# Designing an antibody Fv against a TPM domain-containing protein

The target is a TPM domain-containing protein from Gammaproteobacteria.

Target sequence: MAIGQAIERMDDRLDAIEASLAAAMPSRIVTRALKHYTEQTDADLTAGVVTIVSAGESGYNTGLGMAAREGVHRILLIGHLRVAEDTTGADIEAAELDLIEEIKAWARQDVQGMSISLDNVQHSRQLEHPYGWIVAYVDAGPPRSTTY

Starting Fv, with VH and VL each numbered sequentially: VH: QVQLVQSGGEVKKPGASVKVSCKASGYTFTKYLISWVRQAPGQGLEWMGWIIPNNGKTNYEQKFQGRVTMTTDTSTGTAYMELRSLTSDDTAVYYCARINSVFGELSGVDYLDVWGQGTTVTVSS VL: DIQLTQSPDSLAVSLGERATINCKSSQSLVDDQTQLSGLAWYQQKPGQPPKLLIYWGFLRESGVPDRFSGSGSGTDFTLTISSLQAEDVAVYYCQQSVKLPYTFGGGTKVDIK

Backbone model:
């Protein structure tokens, strides 16, 4: 029922996104701490690790209305994954695509205190098997107006 | 705790060779590449090449091709760079540095996250 | 080879003031696979090895103070020190990893005015 109250601080937006992603994908590991893939356990990589990284904010325009000063916060969702060694590059790709679909589903709804737009997603080309990665580009903007 | 410790400084005559060692600790040596970078006195940084410790594959900058050999000893976690046919233009501090890759073994967005202390090589007649 | 041109070659900035260092690349540094920028910034103090500050053009390495920020994309990149401290006196280098050979900018010396 809460409407339109923007989360103004960038760090608080990341906290809200972290909580929202963790709720949407409870079998994955959601974190703010970016690590090299070899610094993560095989169990965590098999579950799939999603790391939230701030990539800056822009668009502090002075258009009509006060919310125009909030800007758009660009955020990276970086996924790290592993499959069994006795599989193929197609299997790691399938795991990447499954995670991408979860992110797409999450992004169809806004996070409280901000709007979410998924801009694009990149992923590995099977060459790091049994490891995989994805990177999703997300824009967090001011909350959308009420639906009516 | 991640550390790269290099061998001590050396004075060489023109035409000689030098071999610099770089001992890695605090991480899994075979999971990261090692790059070599040099810096002549009062000058900027110059990339020399990298080595993949896992398989020994190398890539050398063109000006060093034929004069440089990079190797590793994975049992001791040590990287080596040998530069042959030295001239006074090779007087420099030589650094090893770890290549960090968030996205696997190599990508176009890798960076040099840990550096050795440097090894001064002086080439004089 | 990708050439990196830093400007200025040197600058003097009063303590607590903003220092701005530019790095211009002869080619785009956007990586095809990830769409991130293959651009890093290093700090080097006299007699010391370089130290990583910023990678991907914008992301601070762990332990780097938040007065350091990186911005830019494509061919034009900026390192900003928002409030210069005495310990920030150093030479700063940009470096690209998008194409081999890796190349560095020529460096920018930062001093206190």
């Amino acid at each position: 029922m809460a409407i339109g109250q923007a989360i103004e601080r960038m760090d608080d937006r990341l906290d809200a996104i972290e909580a929202s992603l963790a709720a949407a994908m409870p079998s994955r590991i959601v974190t703010r701490a970016l690590k090299h893939y070899t610094e993560q356990t095989d169990a965590d990589l098999t579950a799939g690790v999603v790391t939230i990284v701030s990539a800056g904010e822009s668009g502090y325009n002075t258009g009509l209305g006060m919310a125009a000063r909030e800007g758009v916060h660009r955020i990276l969702l970086i996924g790290h994954l592993r499959v069994a060694e006795d599989t193929t590059g197609a299997d790691i790709e399938a795991a990447e695509l499954d995670l991408i679909e979860e992110i797409k589903a999450w992004a169809r709804q806004d996070v409280q205190g901000m709007s979410i737009s998924l801009d694009n997603v990149q992923h590995s080309r099977q060459l790091e098997h049994p490891y995989g990665w994805i990177v999703a580009y997300v824009d967090a903007g001011p909350p959308r107006s009420t639906t009516y | 705790q991640v550390q790269l410790v290099q061998s001590g400084g050396e004075v060489k005559k023109p035409g000689a060779s030098v071999k610099v060692s770089c001992k890695a600790s605090g991480y899994t040596f075979t999971k990261y590449l090692i790059s070599w970078v040099r810096q002549a006195p009062g000058q900027g940084l110059e990339w020399m090449g990298w080595i993949i410790p896992n398989n020994g594959k190398t890539n050398y900058e063109q000006k060093f091709q034929g004069r440089v050999t990079m190797t590793t000893d994975t049992s001791t976690g040590t990287a080596y760079m040998e530069l042959r046919s030295l001239t006074s233009d090779d007087t420099a501090v030589y650094y090893c540095a770890r290549i960090n890759s968030v996205f696997g073994e190599l990508s176009g967005v890798d960076y040099l996250d840990v550096w050795g202390q440097g090894t001064t090589v002086t080439v004089s007649s | 080879d990708i050439q990196l041109t830093q400007s200025p070659d040197s600058l003097a900035v009063s303590l607590g003031e903003r220092a701005t260092i530019n790095c211009k690349s002869s080619q785009s540094l956007v990586d095809d696979q990830t769409q991130l920028s293959g651009l890093a910034w290093y700090q080097q103090k006299p007699g010391q090895p370089p130290k990583l500050l910023i990678y991907w053009g914008f992301l601070r390495e762990s332990g780097v103070p938040d007065r350091f920020s990186g911005s830019g994309s494509g061919t034009d990149f900026t390192l900003t020190i928002s409030s210069l401290q005495a310990e920030d006196v150093a030479v700063y280098y940009c470096q690209q990893s998008v194409k081999l050979p890796y190349t560095f900018g020529g460096g920018t010396k930062v001093d206190i005015k």

All structures and binding effects here are computed, not measured, and may be mistaken.

## VH Val102 to Ser

VH Val102, in CDR-H3, hydrogen-bonds through its backbone to target His80. The Ser variant is predicted to lose much of its affinity, so the start remains the running best. No reliable pose emerges. Ser can offer the same backbone bond, which suggests that Val's branched, nonpolar side chain matters too.

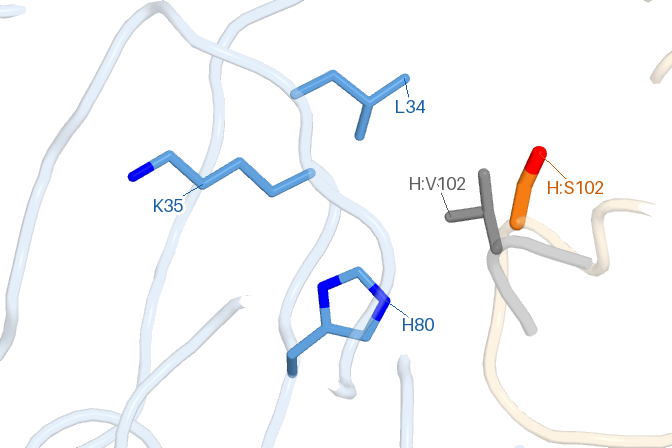
VH Val102 to Ser, laid onto the earlier pose near target Leu34, Lys35 and His80, with the old side chain gray, the new one orange and target residues blue. Dashes in these pictures mark polar contacts in a single prediction; the text counts only contacts that most of the models share.

## VH Tyr32 to Gln, VL Thr34 to Leu and VL Gln35 to Phe

VH Tyr32, in CDR-H1, rests on target His36 and hydrogen-bonds to Glu39. In CDR-L1, VL Thr34 lies against target Trp133, VL Gln35 lies against target Gln122 and Tyr137, and both backbones bond to Tyr137.

The computed effect is strongly unfavorable for binding, and the design is dropped. Its placement is uncertain, and no single replacement can be blamed.

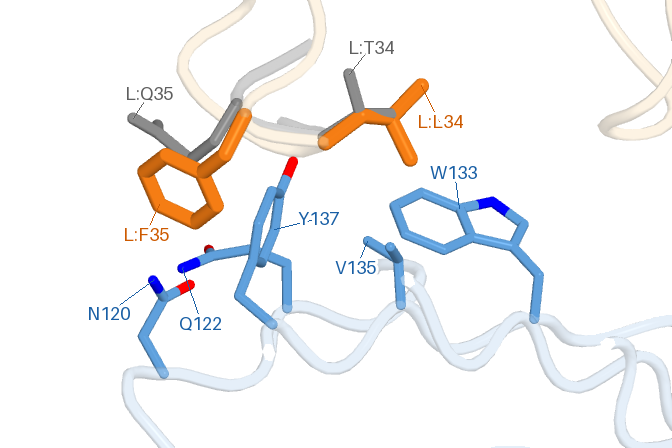
VL Thr34 to Leu and Gln35 to Phe, laid onto the earlier pose near target Gln122, Trp133 and Tyr137.

## VH Tyr32 to Thr and VL Thr34 to Met

This design changes the VH ring on target His36 and the small VL side chain on target Trp133. With both replacements, the complex is expected to be far less stable, and neither is kept. There is no dependable pose, though Thr is probably too short to stand in for Tyr at target Glu39.

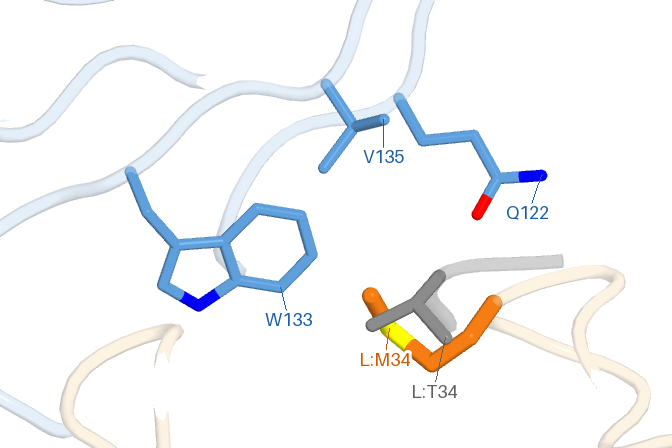
VL Thr34 to Met beside target Gln122, Trp133 and Val135.

## VH Tyr32 to Gln, Ser101 to Tyr and Phe103 to Val

Alongside VH Tyr32, two CDR-H3 residues change. VH Ser101 bonds through its backbone to target His36, while VH Phe103 contacts target Ile78 and Trp133 and makes a backbone bond to the latter.

Predicted affinity falls sharply, and the start stays. The model cannot place this variant confidently; removing two aromatic rings plausibly costs packing.

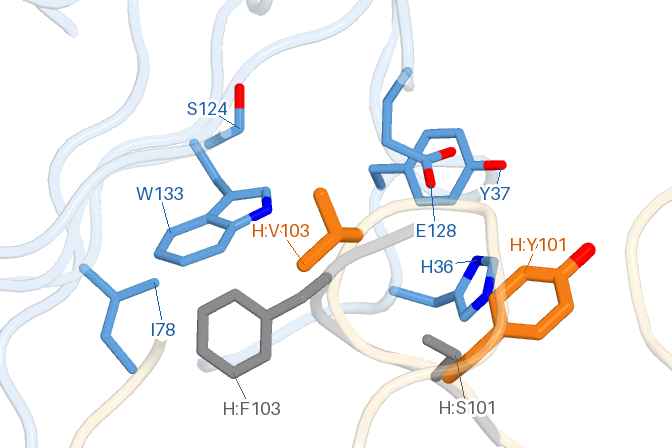
VH Phe103 to Val and Ser101 to Tyr, laid onto the earlier pose near target His36, Tyr37, Ile78 and Trp133.

## VH Val102 to Gly, VH Leu106 to Met and VL Gln35 to Gly

VH Val102 and VL Gln35 make backbone bonds to target His80 and Tyr137, respectively, while VH Leu106 grazes target Glu128. The set is modelled as unfavorable for binding and is left behind. No clear pose results, but the glycines may loosen both loops.

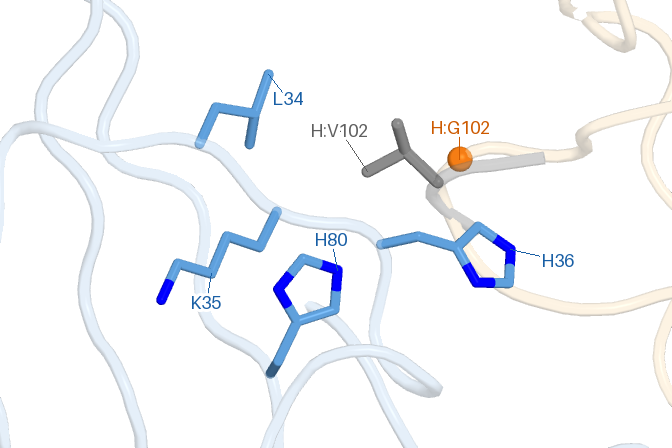
VH Val102 to Gly near target Leu34, Lys35, His36 and His80.

## VL Asp32 to Trp and Leu59 to Trp

VL Asp32 only brushes target Arg125, and VL Leu59, in CDR-L2, sits on target Val53. Given both tryptophans, the modelled complex is much less stable, so they are discarded. Crowding is a possible cause, with no trustworthy pose to confirm it.

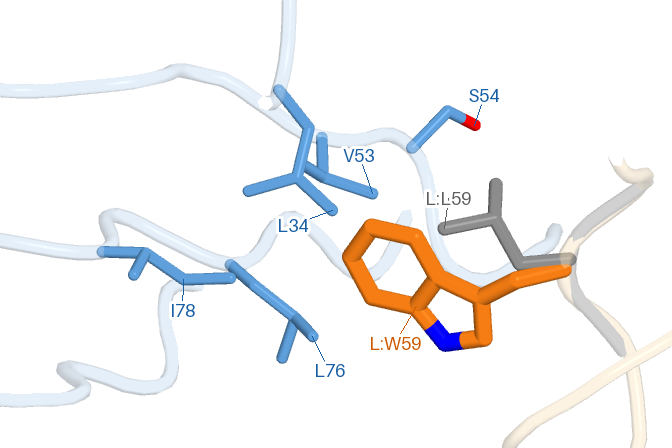
VL Leu59 to Trp, laid onto the earlier pose near target Val53, Leu76 and Ile78.

## VH Glu105 to Asp, VL Asp32 to Asn and VL Leu36 to Tyr

VH Glu105 lightly touches target Tyr37 and Glu128, VL Asp32 skims target Arg125, and the VL Leu36 backbone bonds to target Tyr137. This variant is expected to bind far more weakly and is not retained. Its pose is unresolved, leaving the loss unexplained.

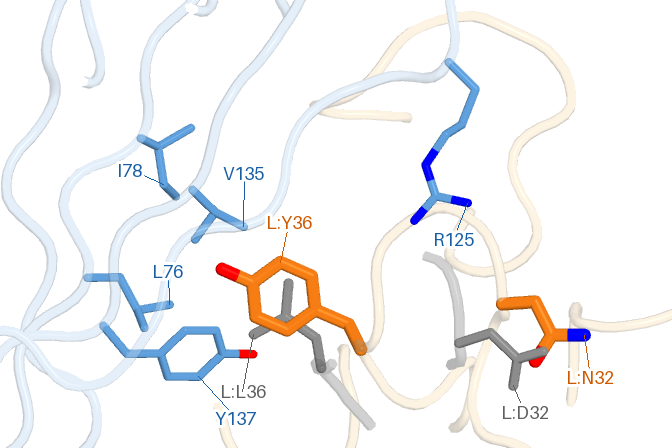
VL Leu36 to Tyr and Asp32 to Asn near target Leu76, Arg125 and Tyr137.

## VH Val102 to Ile and VL Gln35 to Leu

VH Val102 bonds to target His80, and VL Gln35 leans on target Gln122 and Tyr137. The computed effect is favorable for binding, and this design becomes the running best.

VH Ile102 keeps the backbone bond and now packs against target Leu34, while VL Leu35 preserves Gln's contacts. Ile's extra carbon likely improves the hydrophobic fit, consistent with the losses for Ser and Gly, although either replacement could contribute.

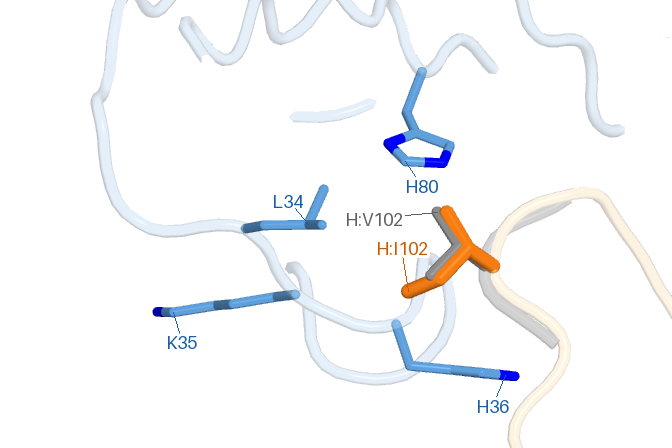
VH Val102 to Ile beside target Leu34, Lys35, His36 and His80.

## VH Tyr32 to Asp and VL Tyr55 to Asp

In the running best, VH Tyr32 contacts target His36 and Glu39, hydrogen-bonding to the latter. The framework residue VL Tyr55 just reaches target Leu34. With both aspartates, the complex is predicted to be less stable, and they are set aside.

VH Asp32 merely grazes target His36 and Thr38, and VL Asp55 has no lasting contact. VH Lys31 and Asn100 gain packing, but VH Ser101 loses its bond to target His36 and VL Leu59 leaves target Val53. A short acid seems a poor substitute for a ring beside the acidic target Glu39.

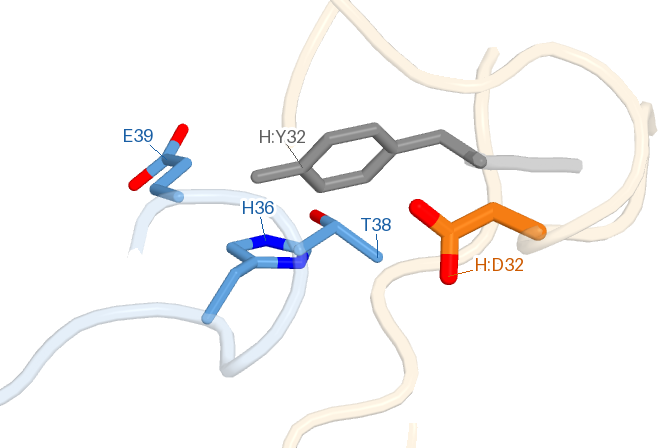
VH Tyr32 to Asp beside target His36, Thr38 and Glu39.

## VH Glu105 to Pro

In the running best, VH Glu105 makes a backbone bond to target Glu128. The Pro variant is predicted to gain affinity and takes over as the running best.

VH Pro105 gives up that bond and settles against target Tyr37, while VH Phe103 loses contact with target Val135. Proline often stacks well on aromatic rings. It may also stiffen CDR-H3 and relieve repulsion from target Glu128, which Asp would not.

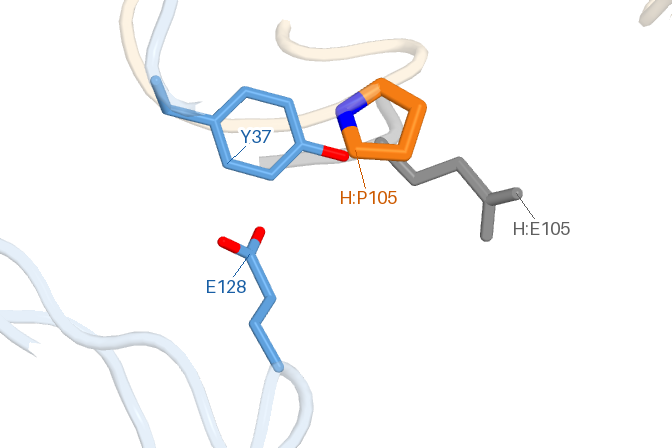
VH Glu105 to Pro near target Tyr37 and Glu128.

## VH Lys31 to Tyr

VH Lys31, in CDR-H1, lies against target Thr38 and bonds to its backbone, while its own backbone bonds to target His36. Tyr is computed to be unfavorable for binding, so Lys stays.

VH Tyr31 keeps the packing but neither bond. VH Phe103 regains target Val135, yet VH Tyr32 no longer packs against target Glu39. Hydrogen bonding probably matters more here than bulk.

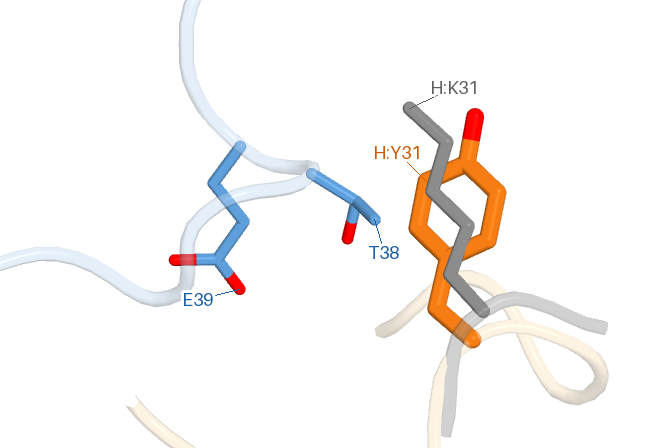
VH Lys31 to Tyr beside target Thr38 and Glu39.

## VH Ile102 to Ser, VH Gly104 to Phe and VL Phe58 to Ile

VH Ile102 engages target Leu34 and His80, VH Gly104 skims target Tyr37 and Glu128, and VL Phe58 covers target Ala55. Together, the replacements leave a far less stable predicted complex and are dropped. No convincing pose is found. Ser at VH 102 was costly alone, and Phe may not fit where Gly sat.

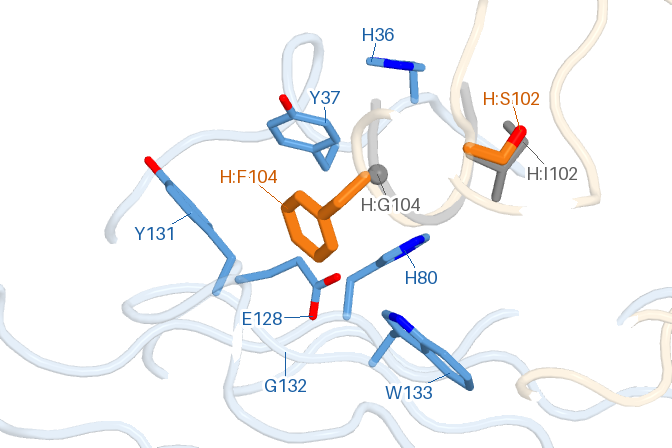
VH Ile102 to Ser and Gly104 to Phe near target His36, Tyr37, His80 and Glu128.

## VH Tyr32 to Asp, VH Ile102 to Gly and VL Tyr55 to Phe

VH Tyr32 holds target His36 and Glu39, VH Ile102 holds target Leu34 and His80, and VL Tyr55 brushes target Leu34. Expected affinity drops steeply, and the running best stands.

VH Asp32 bonds to target His36, VH Gly102 hardly touches the target, and VL Phe55 packs against target Leu34. VH Lys31 gains hydrogen bonds and VH Arg98 forms a salt bridge with target Glu39, but VL Leu35 and Trp56 lose packing on target Tyr137 and Leu34, respectively. The new polar contacts apparently cannot repay the lost packing.

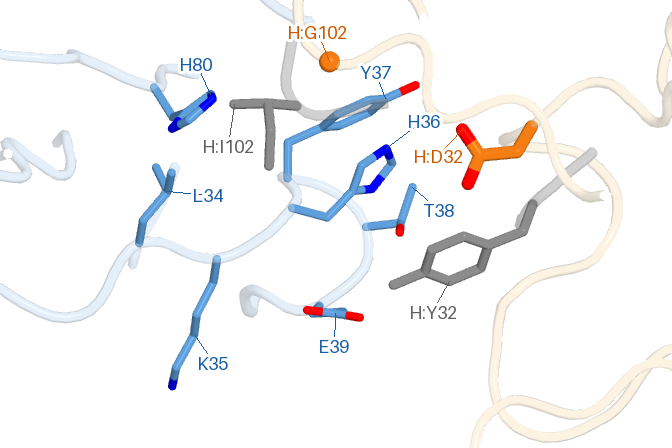
VH Ile102 to Gly and Tyr32 to Asp near target Leu34, His36, Glu39 and His80.

## VH Lys31 to Asp, VH Leu106 to Ile and VL Tyr102 to Trp

VH Lys31 bonds to target His36 and Thr38, while VH Leu106 and VL Tyr102, in CDR-L3, have no persistent target contact. The combination is predicted to favor binding and becomes the running best.

VH Asp31 packs against and hydrogen-bonds to target Thr38, VH Ile106 grazes target Glu128, and VL Trp102 makes no steady contact. VH Ile102 adds a backbone-to-backbone bond with target Tyr37, and VH Phe103 recovers target Val135. Asp may suit Thr's polar side chain, but the credit cannot be divided.

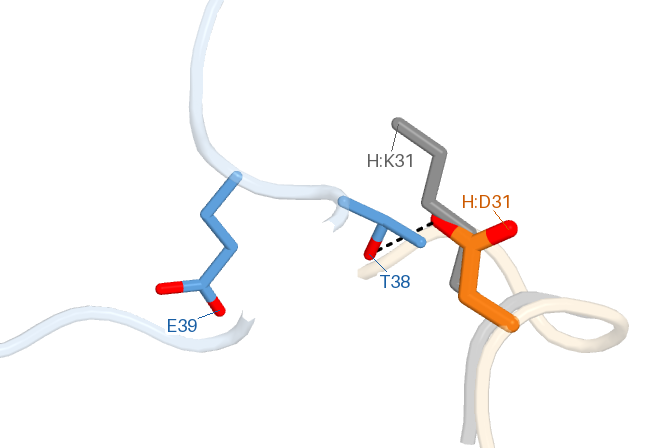
VH Lys31 to Asp beside target Thr38 and Glu39.

## What this target wants

The best design carries VH Asp31, Ile102, Pro105 and Ile106, plus VL Leu35 and Trp102. It is predicted to bind far better than the start, with moderate confidence in the interface.

Final sequence: VH: QVQLVQSGGEVKKPGASVKVSCKASGYTFTDYLISWVRQAPGQGLEWMGWIIPNNGKTNYEQKFQGRVTMTTDTSTGTAYMELRSLTSDDTAVYYCARINSIFGPISGVDYLDVWGQGTTVTVSS VL: DIQLTQSPDSLAVSLGERATINCKSSQSLVDDQTLLSGLAWYQQKPGQPPKLLIYWGFLRESGVPDRFSGSGSGTDFTLTISSLQAEDVAVYYCQQSVKLPWTFGGGTKVDIK

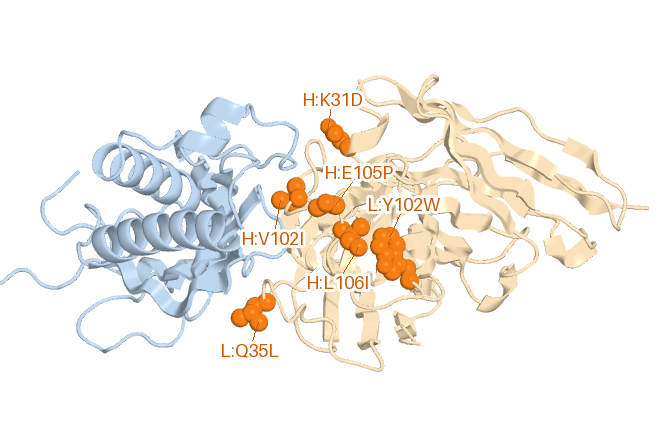
The final complex, with the target pale blue, the binder pale orange and side chains that differ from the start as orange spheres.

In CDR-H3, the predictions favor a branched hydrophobe at VH 102 against target Leu34, and Pro at VH 105 against target Tyr37. VH Phe103 covers target Ile78, Trp133 and Val135, and the backbones of VH 101 and 102 supply hydrogen bonds. In CDR-H1, they favor a hydrogen-bonding partner for target Thr38 at VH 31, and Tyr at VH 32 for target His36 and Glu39.

The favored VL keeps Gln33 and Thr34 on target Trp133 and places Leu35 on target Gln122 and Tyr137. Its hydrophobic Trp56, Phe58 and Leu59 cover target Leu34, Ile78, Ala55 and Val53.

The predictions argue against Ser at VH 102 and Tyr at VH 31. Gly at VH 102, replacing VH Tyr32, and enlarging VL 32, 34, 36 or 59 also look risky, though these appear only in combinations.